Client: The target is a glutaredoxin family protein from Wielerella bovis: MKKSSIMLFISLAMFACSSEVSYKTEDVQALAQSVKAHEITLYGTADCIYCTQAKQWLNQNQFAFTDCDINNNAQCAAQFKHHQGYGTPLIVIQRHGKQHIMRNGFDSDEFLLALQSGK

The starting nanobody is: QVQLQESGGGLVQAGGSLRLSCTYSGQIDSILAIGWFRQAPGKERETVATILFVFDRTQYADAVKGRFTISRDNAKDTVYLEMNSLKPEDTAVYYCASRLVGGRPGEYANWGQGTQVTVSS

Modelled complex:
């Protein structure tokens, strides 16, 4: 059996760690249209790879958010500590009198459910 | 704390159908997803199907695609696995598990006790 053919199928398995649930664009866009920038705050740093990935996902799906750099803004650093942040990104969703804090990094499924539940 | 209870397992002939139920209780507002998993004797546990509570998005293992359907009934706090065209290789203990808001991405943390499905040839 030739190595190159098997390596192609194994490369699909290598991308399994980056696999995400496929959403209908219209469902995600409807949530994005309902969200204001002040309702989502991402606490992060400029050299945080997971922060960059989270912001790329948010931008690709047209979500407004506040980008709070904890190294370059003292108020952001204080807020990060207040929310008991211990790693970046930390995402805080504040909508309709309810707060949801993502302390274990960005999970698009958790993010979308928090928006849907918070109305 | 979320509790899960599976039911609906049993003995069925090849080509037959069976519906499993996963009833969830407790802090159900913390549930992000429910998954069905299975483990045959001497084999590793494998994902069968998952349902994400946002938009009710489903995913299936290739081996069951087109034969099994996962669905959710919010009025009954229950996720179903409808299994059609059953094969002897579907014989396993079937577990439901929950993925909770605030946990690690993709991690299923709470598990039911399991229900046996046996498909005779």

Consultant: All structures and outcomes here are computed predictions, with no experimental measurements behind them.

Client: The first step swaps binder phenylalanine 55, numbered sequentially along the chain, to glutamine. Would the complex be more or less stable?

Consultant: Far less stable, by prediction. In CDR2, Phe55 rests against the target's Tyr23, Asp27 and Leu31, and with glutamine no reliable binding arrangement emerges. A polar amide probably cannot replace the ring on this largely hydrophobic patch. The starting design remains our template, the best so far.

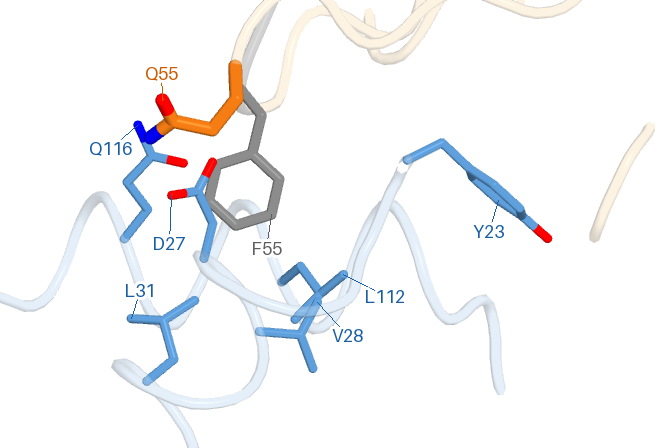
Phenylalanine 55 (gray) to glutamine (orange), with target residues including Tyr23, Asp27 and Leu31 in blue. Each close-up shows one of several predicted models, with close polar atoms joined by dashes; some don't hold up in repeat predictions, and the text doesn't count them.

Client: Where does isoleucine 31 to methionine land relative to the template?

Consultant: Above it in the predictions, so Met31 is carried forward. Either side chain at this CDR1 position only grazes the target's Leu113, so the contacts don't explain the gain.

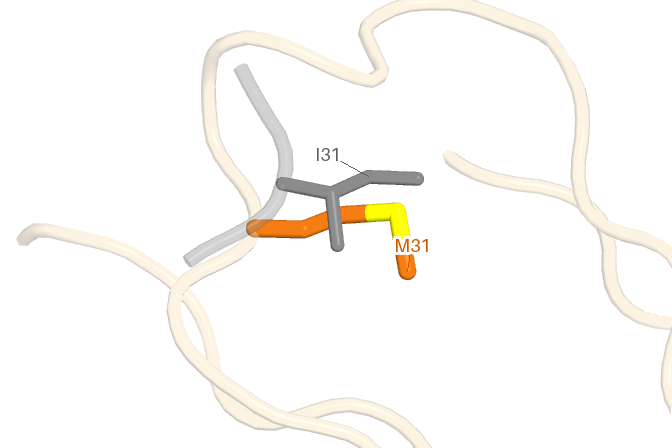
Isoleucine 31 to methionine, with no target residue near enough to draw.

Client: How does phenylalanine 53 to methionine affect the binder?

Consultant: It probably underperforms the template by a wide margin. Both residues lie against the target's Leu113, and CDR2 neighbours add contacts, while binder Val101 leaves target Glu110. The flat ring may provide a fit that a flexible chain cannot.

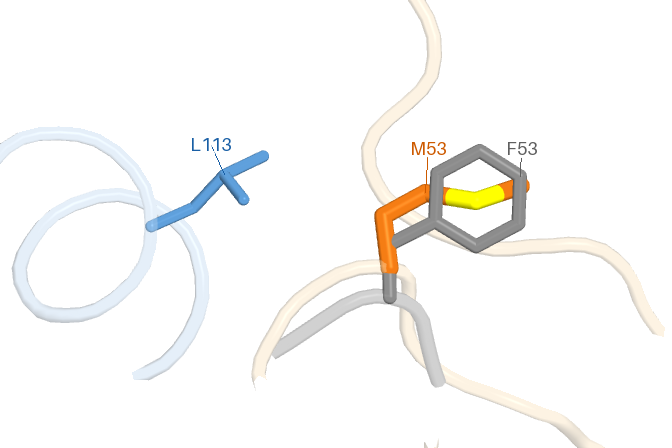
Phenylalanine 53 to methionine, beside target Leu113.

Client: Would methionine 31 to glutamine bind better or worse?

Consultant: Much worse, as modelled. Met31 only brushes the target's Leu113, yet the variant has no dependable placement. Polarity may be unwelcome here, though so faint a contact hardly accounts for the loss.

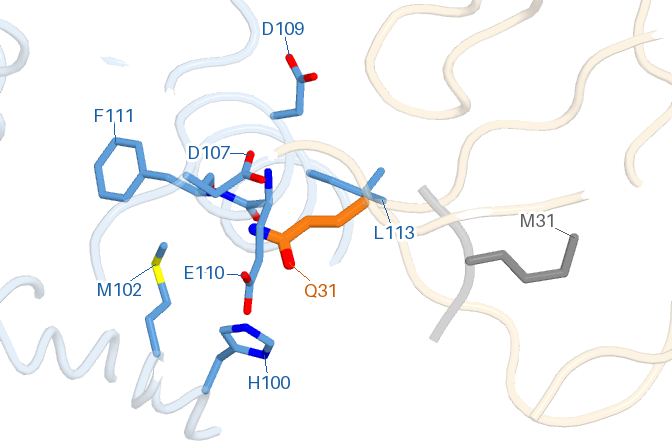
Methionine 31 to glutamine, overlaid on the earlier pose, with target Asp109, Glu110 and Leu113.

Client: Take phenylalanine 53 to tyrosine, valine 54 to isoleucine, arginine 57 to valine and arginine 99 to tyrosine together. Is the complex more or less stable?

Consultant: It is predicted to be far less stable, with no convincing pose. In the template, Phe53 and Val54 cover target Leu113, Arg57 hydrogen-bonds to the backbone of target Ser22, and Arg99 forms salt bridges with target Asp107 and Asp109. Losing that charge pairing could hurt, but no single swap can be blamed.

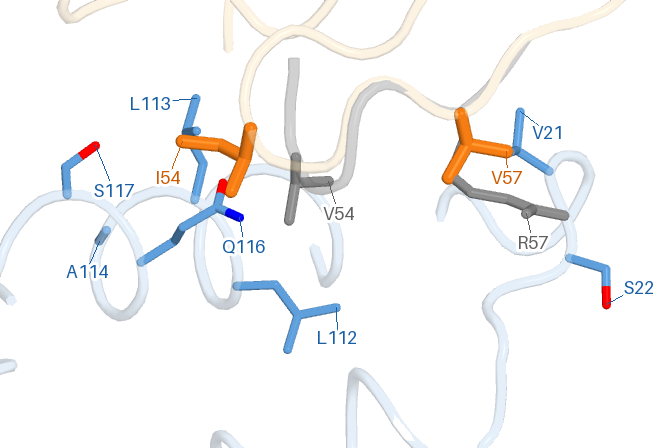
Arginine 57 to valine and valine 54 to isoleucine, overlaid on the earlier pose, with target Val21, Ser22, Leu112 and Leu113.

Client: Where does leucine 52 to proline land?

Consultant: Below the template, by prediction. Leu52 sits against the target's Tyr23 and Asp109, whereas proline scarcely reaches Asp109. The binder shifts and, despite new contacts elsewhere, its Phe53 leaves target Leu113. Proline may be too short, or may distort CDR2.

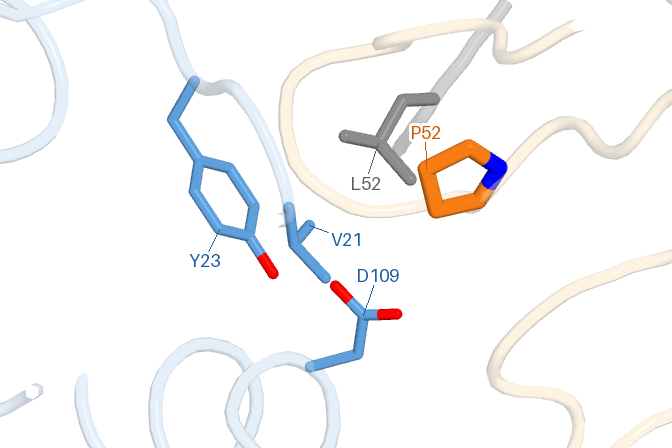
Leucine 52 to proline, with target Val21, Tyr23 and Asp109.

Client: How does valine 101 to serine compare?

Consultant: It probably matches the template, which keeps valine. Both CDR3 residues contact the target's Glu110, suggesting that this spot doesn't need a hydrophobic side chain. The variant also adds a backbone hydrogen bond from binder Gly102 to target Asn104, without a net gain.

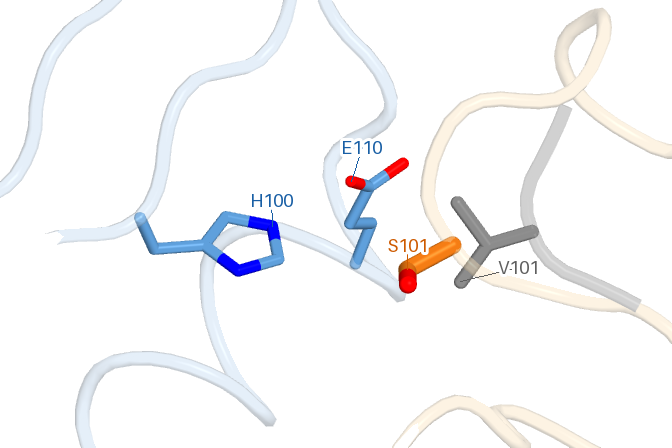
Valine 101 to serine, with target His100 and Glu110.

Client: Would phenylalanine 53 to asparagine bind better or worse?

Consultant: Worse, the predictions say. Asparagine still meets the target's Leu113, but binder Leu52 loses target Tyr23 as nearby contacts rearrange. Since methionine also falls short, ring shape may matter beyond simple greasiness.

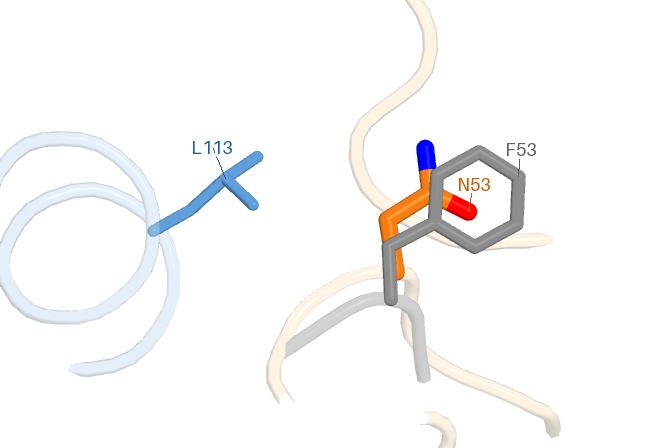
Phenylalanine 53 to asparagine, beside target Leu113.

Client: With phenylalanine 55 to histidine, would the complex be more or less stable?

Consultant: Far less stable, as computed, and no trustworthy pose emerges. Histidine keeps a ring but is smaller and more polar. As with glutamine, I infer that the target's Tyr23 and Leu31 prefer a large nonpolar partner.

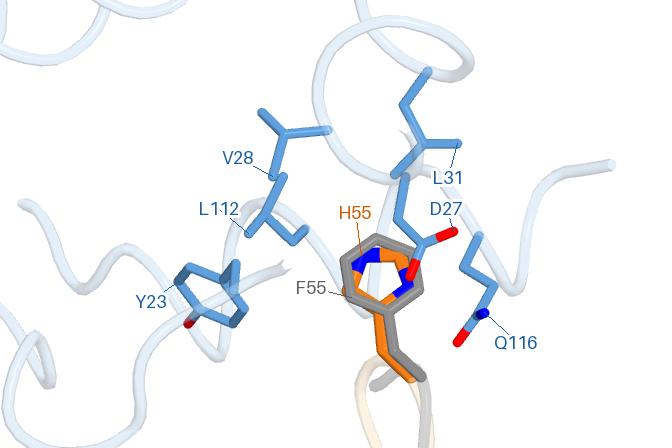
Phenylalanine 55 to histidine, overlaid on the earlier pose, with target Tyr23, Asp27 and Leu31.

Client: The next step combines aspartate 29 to serine, methionine 31 to isoleucine, leucine 52 to phenylalanine and alanine 109 to aspartate. Where does it land?

Consultant: Below the template in the predictions. Phe52 leans on the target's Val21 instead of Tyr23 and Asp109, and binder Phe53 loses target Leu113. Binder positions 29 and 109 make no lasting contact before or after. The earlier gain at 31 is also reversed, so the cause is unresolved.

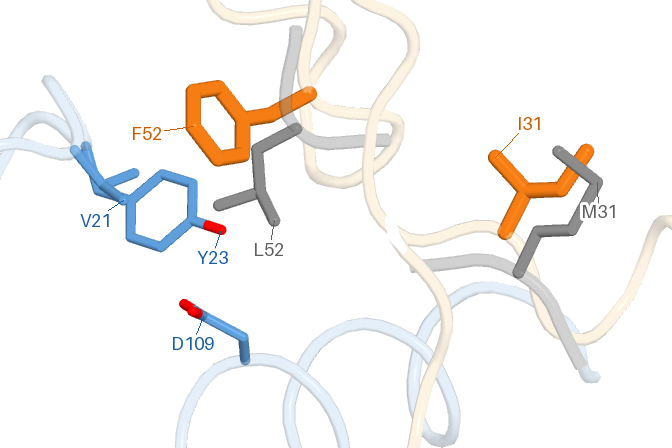
Leucine 52 to phenylalanine and methionine 31 to isoleucine, with target Val21, Tyr23 and Asp109.

Client: Evaluate methionine 31 to isoleucine, valine 54 to isoleucine, phenylalanine 55 to leucine and valine 101 to serine together.

Consultant: They probably underperform the template badly, leaving no credible placement on the target. Serine is neutral alone, so suspicion falls on losing the Phe55 ring, reverting position 31, or crowding the target's Leu112 and Leu113 with Ile54. This step cannot separate them.

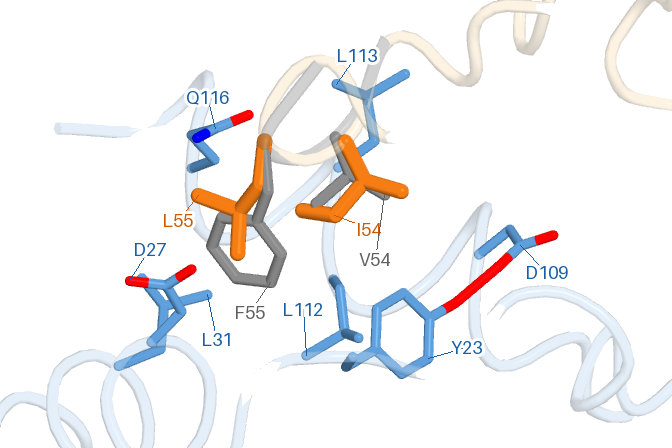
Phenylalanine 55 to leucine and valine 54 to isoleucine, overlaid on the earlier pose, with target Tyr23, Leu31, Leu112 and Leu113.

Client: Would proline 105 to arginine bind better or worse?

Consultant: Better, by prediction, and Arg105 joins the template. Proline at this CDR3 position has no persistent contact, while arginine hydrogen-bonds to the target's Ser108 and forms a salt bridge with its Asp109. A long, positive side chain suits this acidic surface, apparently outweighing the lost contact between binder Leu52 and target Tyr23.

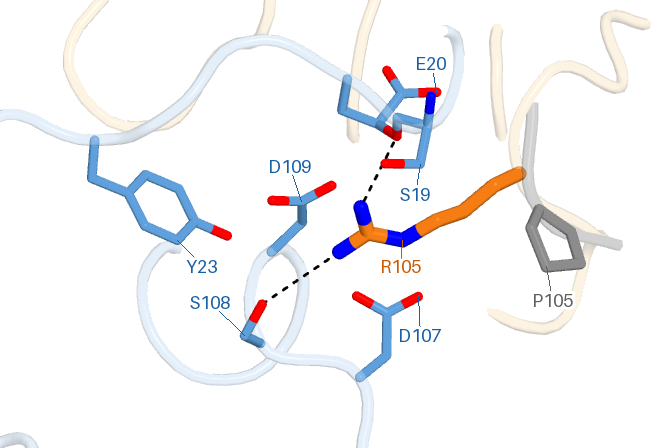
Proline 105 to arginine, the old binder overlaid on the new pose, with target Glu20, Ser108 and Asp109.

Client: Would leucine 32 to proline make the complex more or less stable?

Consultant: Far less stable, as modelled. This CDR1 residue trades the target's Glu110 for Asp109, and the binder moves: its Leu52 loses target Asp109 and its Phe53 loses target Leu113. Proline's constrained backbone may reshape the loop.

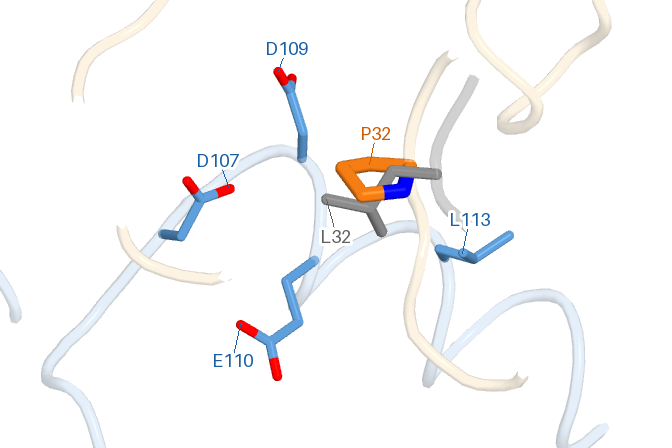
Leucine 32 to proline, with target Asp109, Glu110 and Leu113.

Client: Where does glutamine 59 to threonine land?

Consultant: On par in the predictions, so Gln59 stays. It rests on the target's Val21, while the shorter threonine only skims Glu20 and Val21. Binder Arg99 loses a salt bridge to target Glu20, and Arg105 its bond to target Ser108, suggesting these contacts are dispensable.

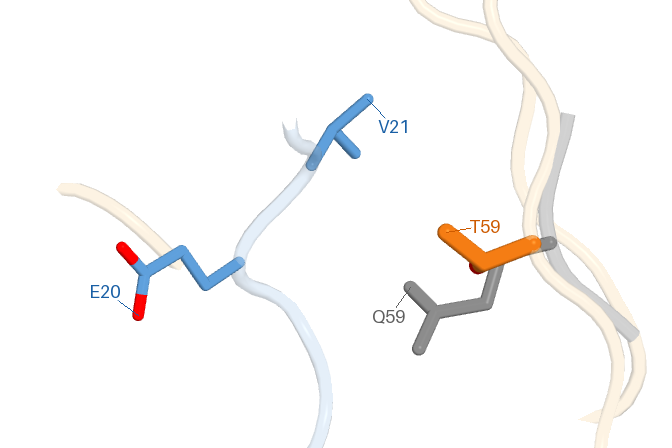
Glutamine 59 to threonine, with target Glu20 and Val21.

Client: How does arginine 105 to lysine affect the binder?

Consultant: It probably matches the template, which keeps arginine. Lysine gives up the hydrogen bond to the target's Ser108, touches its Glu20 and preserves the salt bridge to its Asp109. Positive charge with enough reach seems to be what counts.

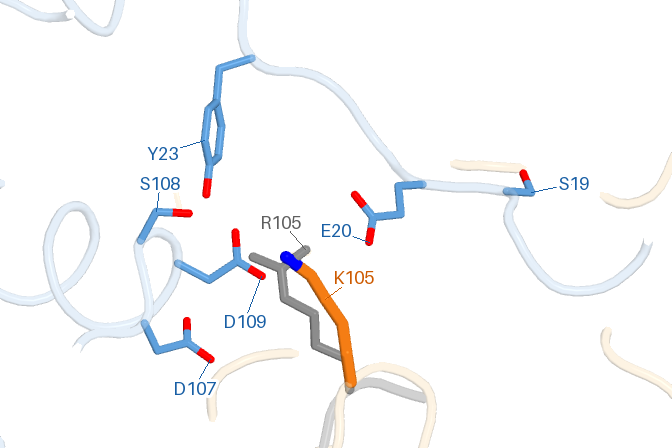
Arginine 105 to lysine, with target Glu20, Ser108 and Asp109.

Client: Would leucine 52 to arginine, valine 54 to proline, glutamate 107 to serine and alanine 109 to glycine together bind better or worse?

Consultant: Better, as computed, and all enter the template. Where Leu52 simply touches the target's Asp109, Arg52 forms salt bridges with Asp109 and Glu20, lies against Tyr23 and hydrogen-bonds to the Val21 backbone. Pro54 keeps the target's Leu112 and Leu113 and adds Tyr23 and Asp109. Binder positions 107 and 109 have no steady contact, so the CDR2 swaps look the likelier contributors, though none is tested alone.

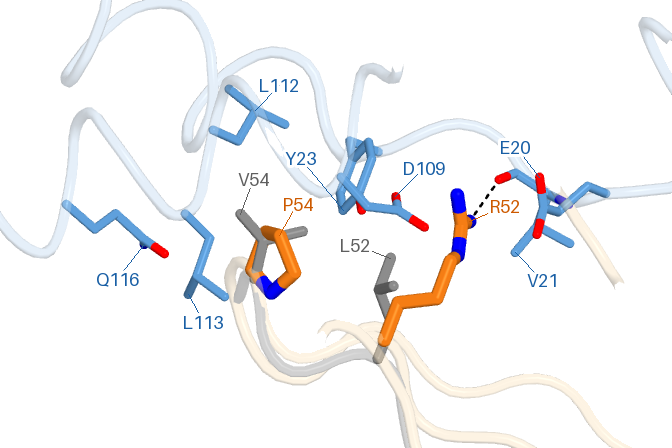
Valine 54 to proline and leucine 52 to arginine, with target Glu20, Tyr23, Asp109, Leu112 and Leu113.

Client: With glycine 103 to serine, would the complex be more or less stable?

Consultant: Far less stable, by prediction. Gly103 lightly touches the target's Asp107; serine holds no contact, and the binder shifts. CDR3 may need glycine's backbone freedom, since the contacts alone explain little.

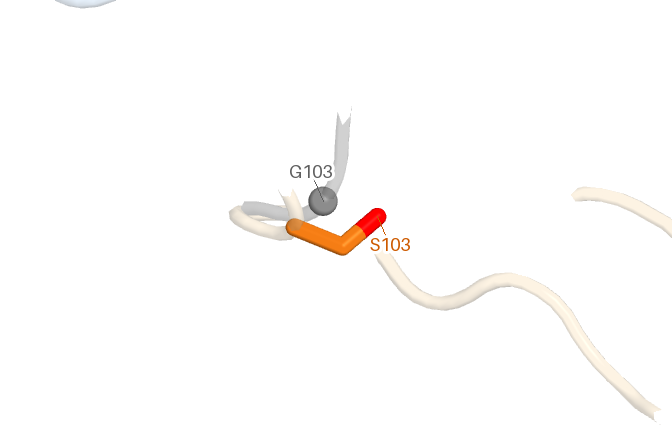
Glycine 103 to serine, the old binder overlaid on the new pose, with no target residue near enough to draw.

Client: Which design is best overall?

Consultant: The one carrying Met31, Arg52, Pro54, Arg105, Ser107 and Gly109. It is predicted to be far better than the start, with a confidently modelled interface: QVQLQESGGGLVQAGGSLRLSCTYSGQIDSMLAIGWFRQAPGKERETVATIRFPFDRTQYADAVKGRFTISRDNAKDTVYLEMNSLKPEDTAVYYCASRLVGGRRGSYGNWGQGTQVTVSS

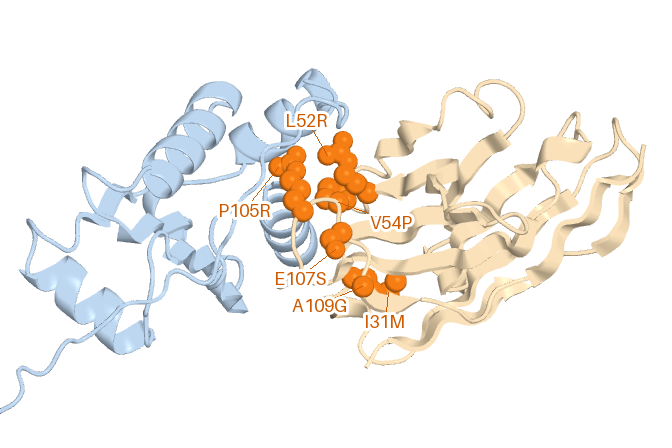
The final complex, target pale blue and binder pale orange, with side chains that differ from the start as orange spheres.

Client: What does this target want from a binder?

Consultant: The predictions favor nonpolar packing beside positive charge. In CDR2, they favor Phe55 against the target's Tyr23, Val28, Leu31 and Leu112, Phe53 on its Leu113, and a compact nonpolar residue at binder position 54. The target's acidic Glu20, Asp107 and Asp109 are met by binder Arg52, Arg99 and a long positive side chain at 105, although only 105 is supported by single swaps. Binder Arg57 holds the backbone of target Ser22.

Elsewhere on the binder, methionine is preferred at 31, while 59 tolerates threonine and 101 serine. The predictions argue against replacing Phe53 or Phe55, and against glutamine at 31, proline at 32 or 52, and serine at 103.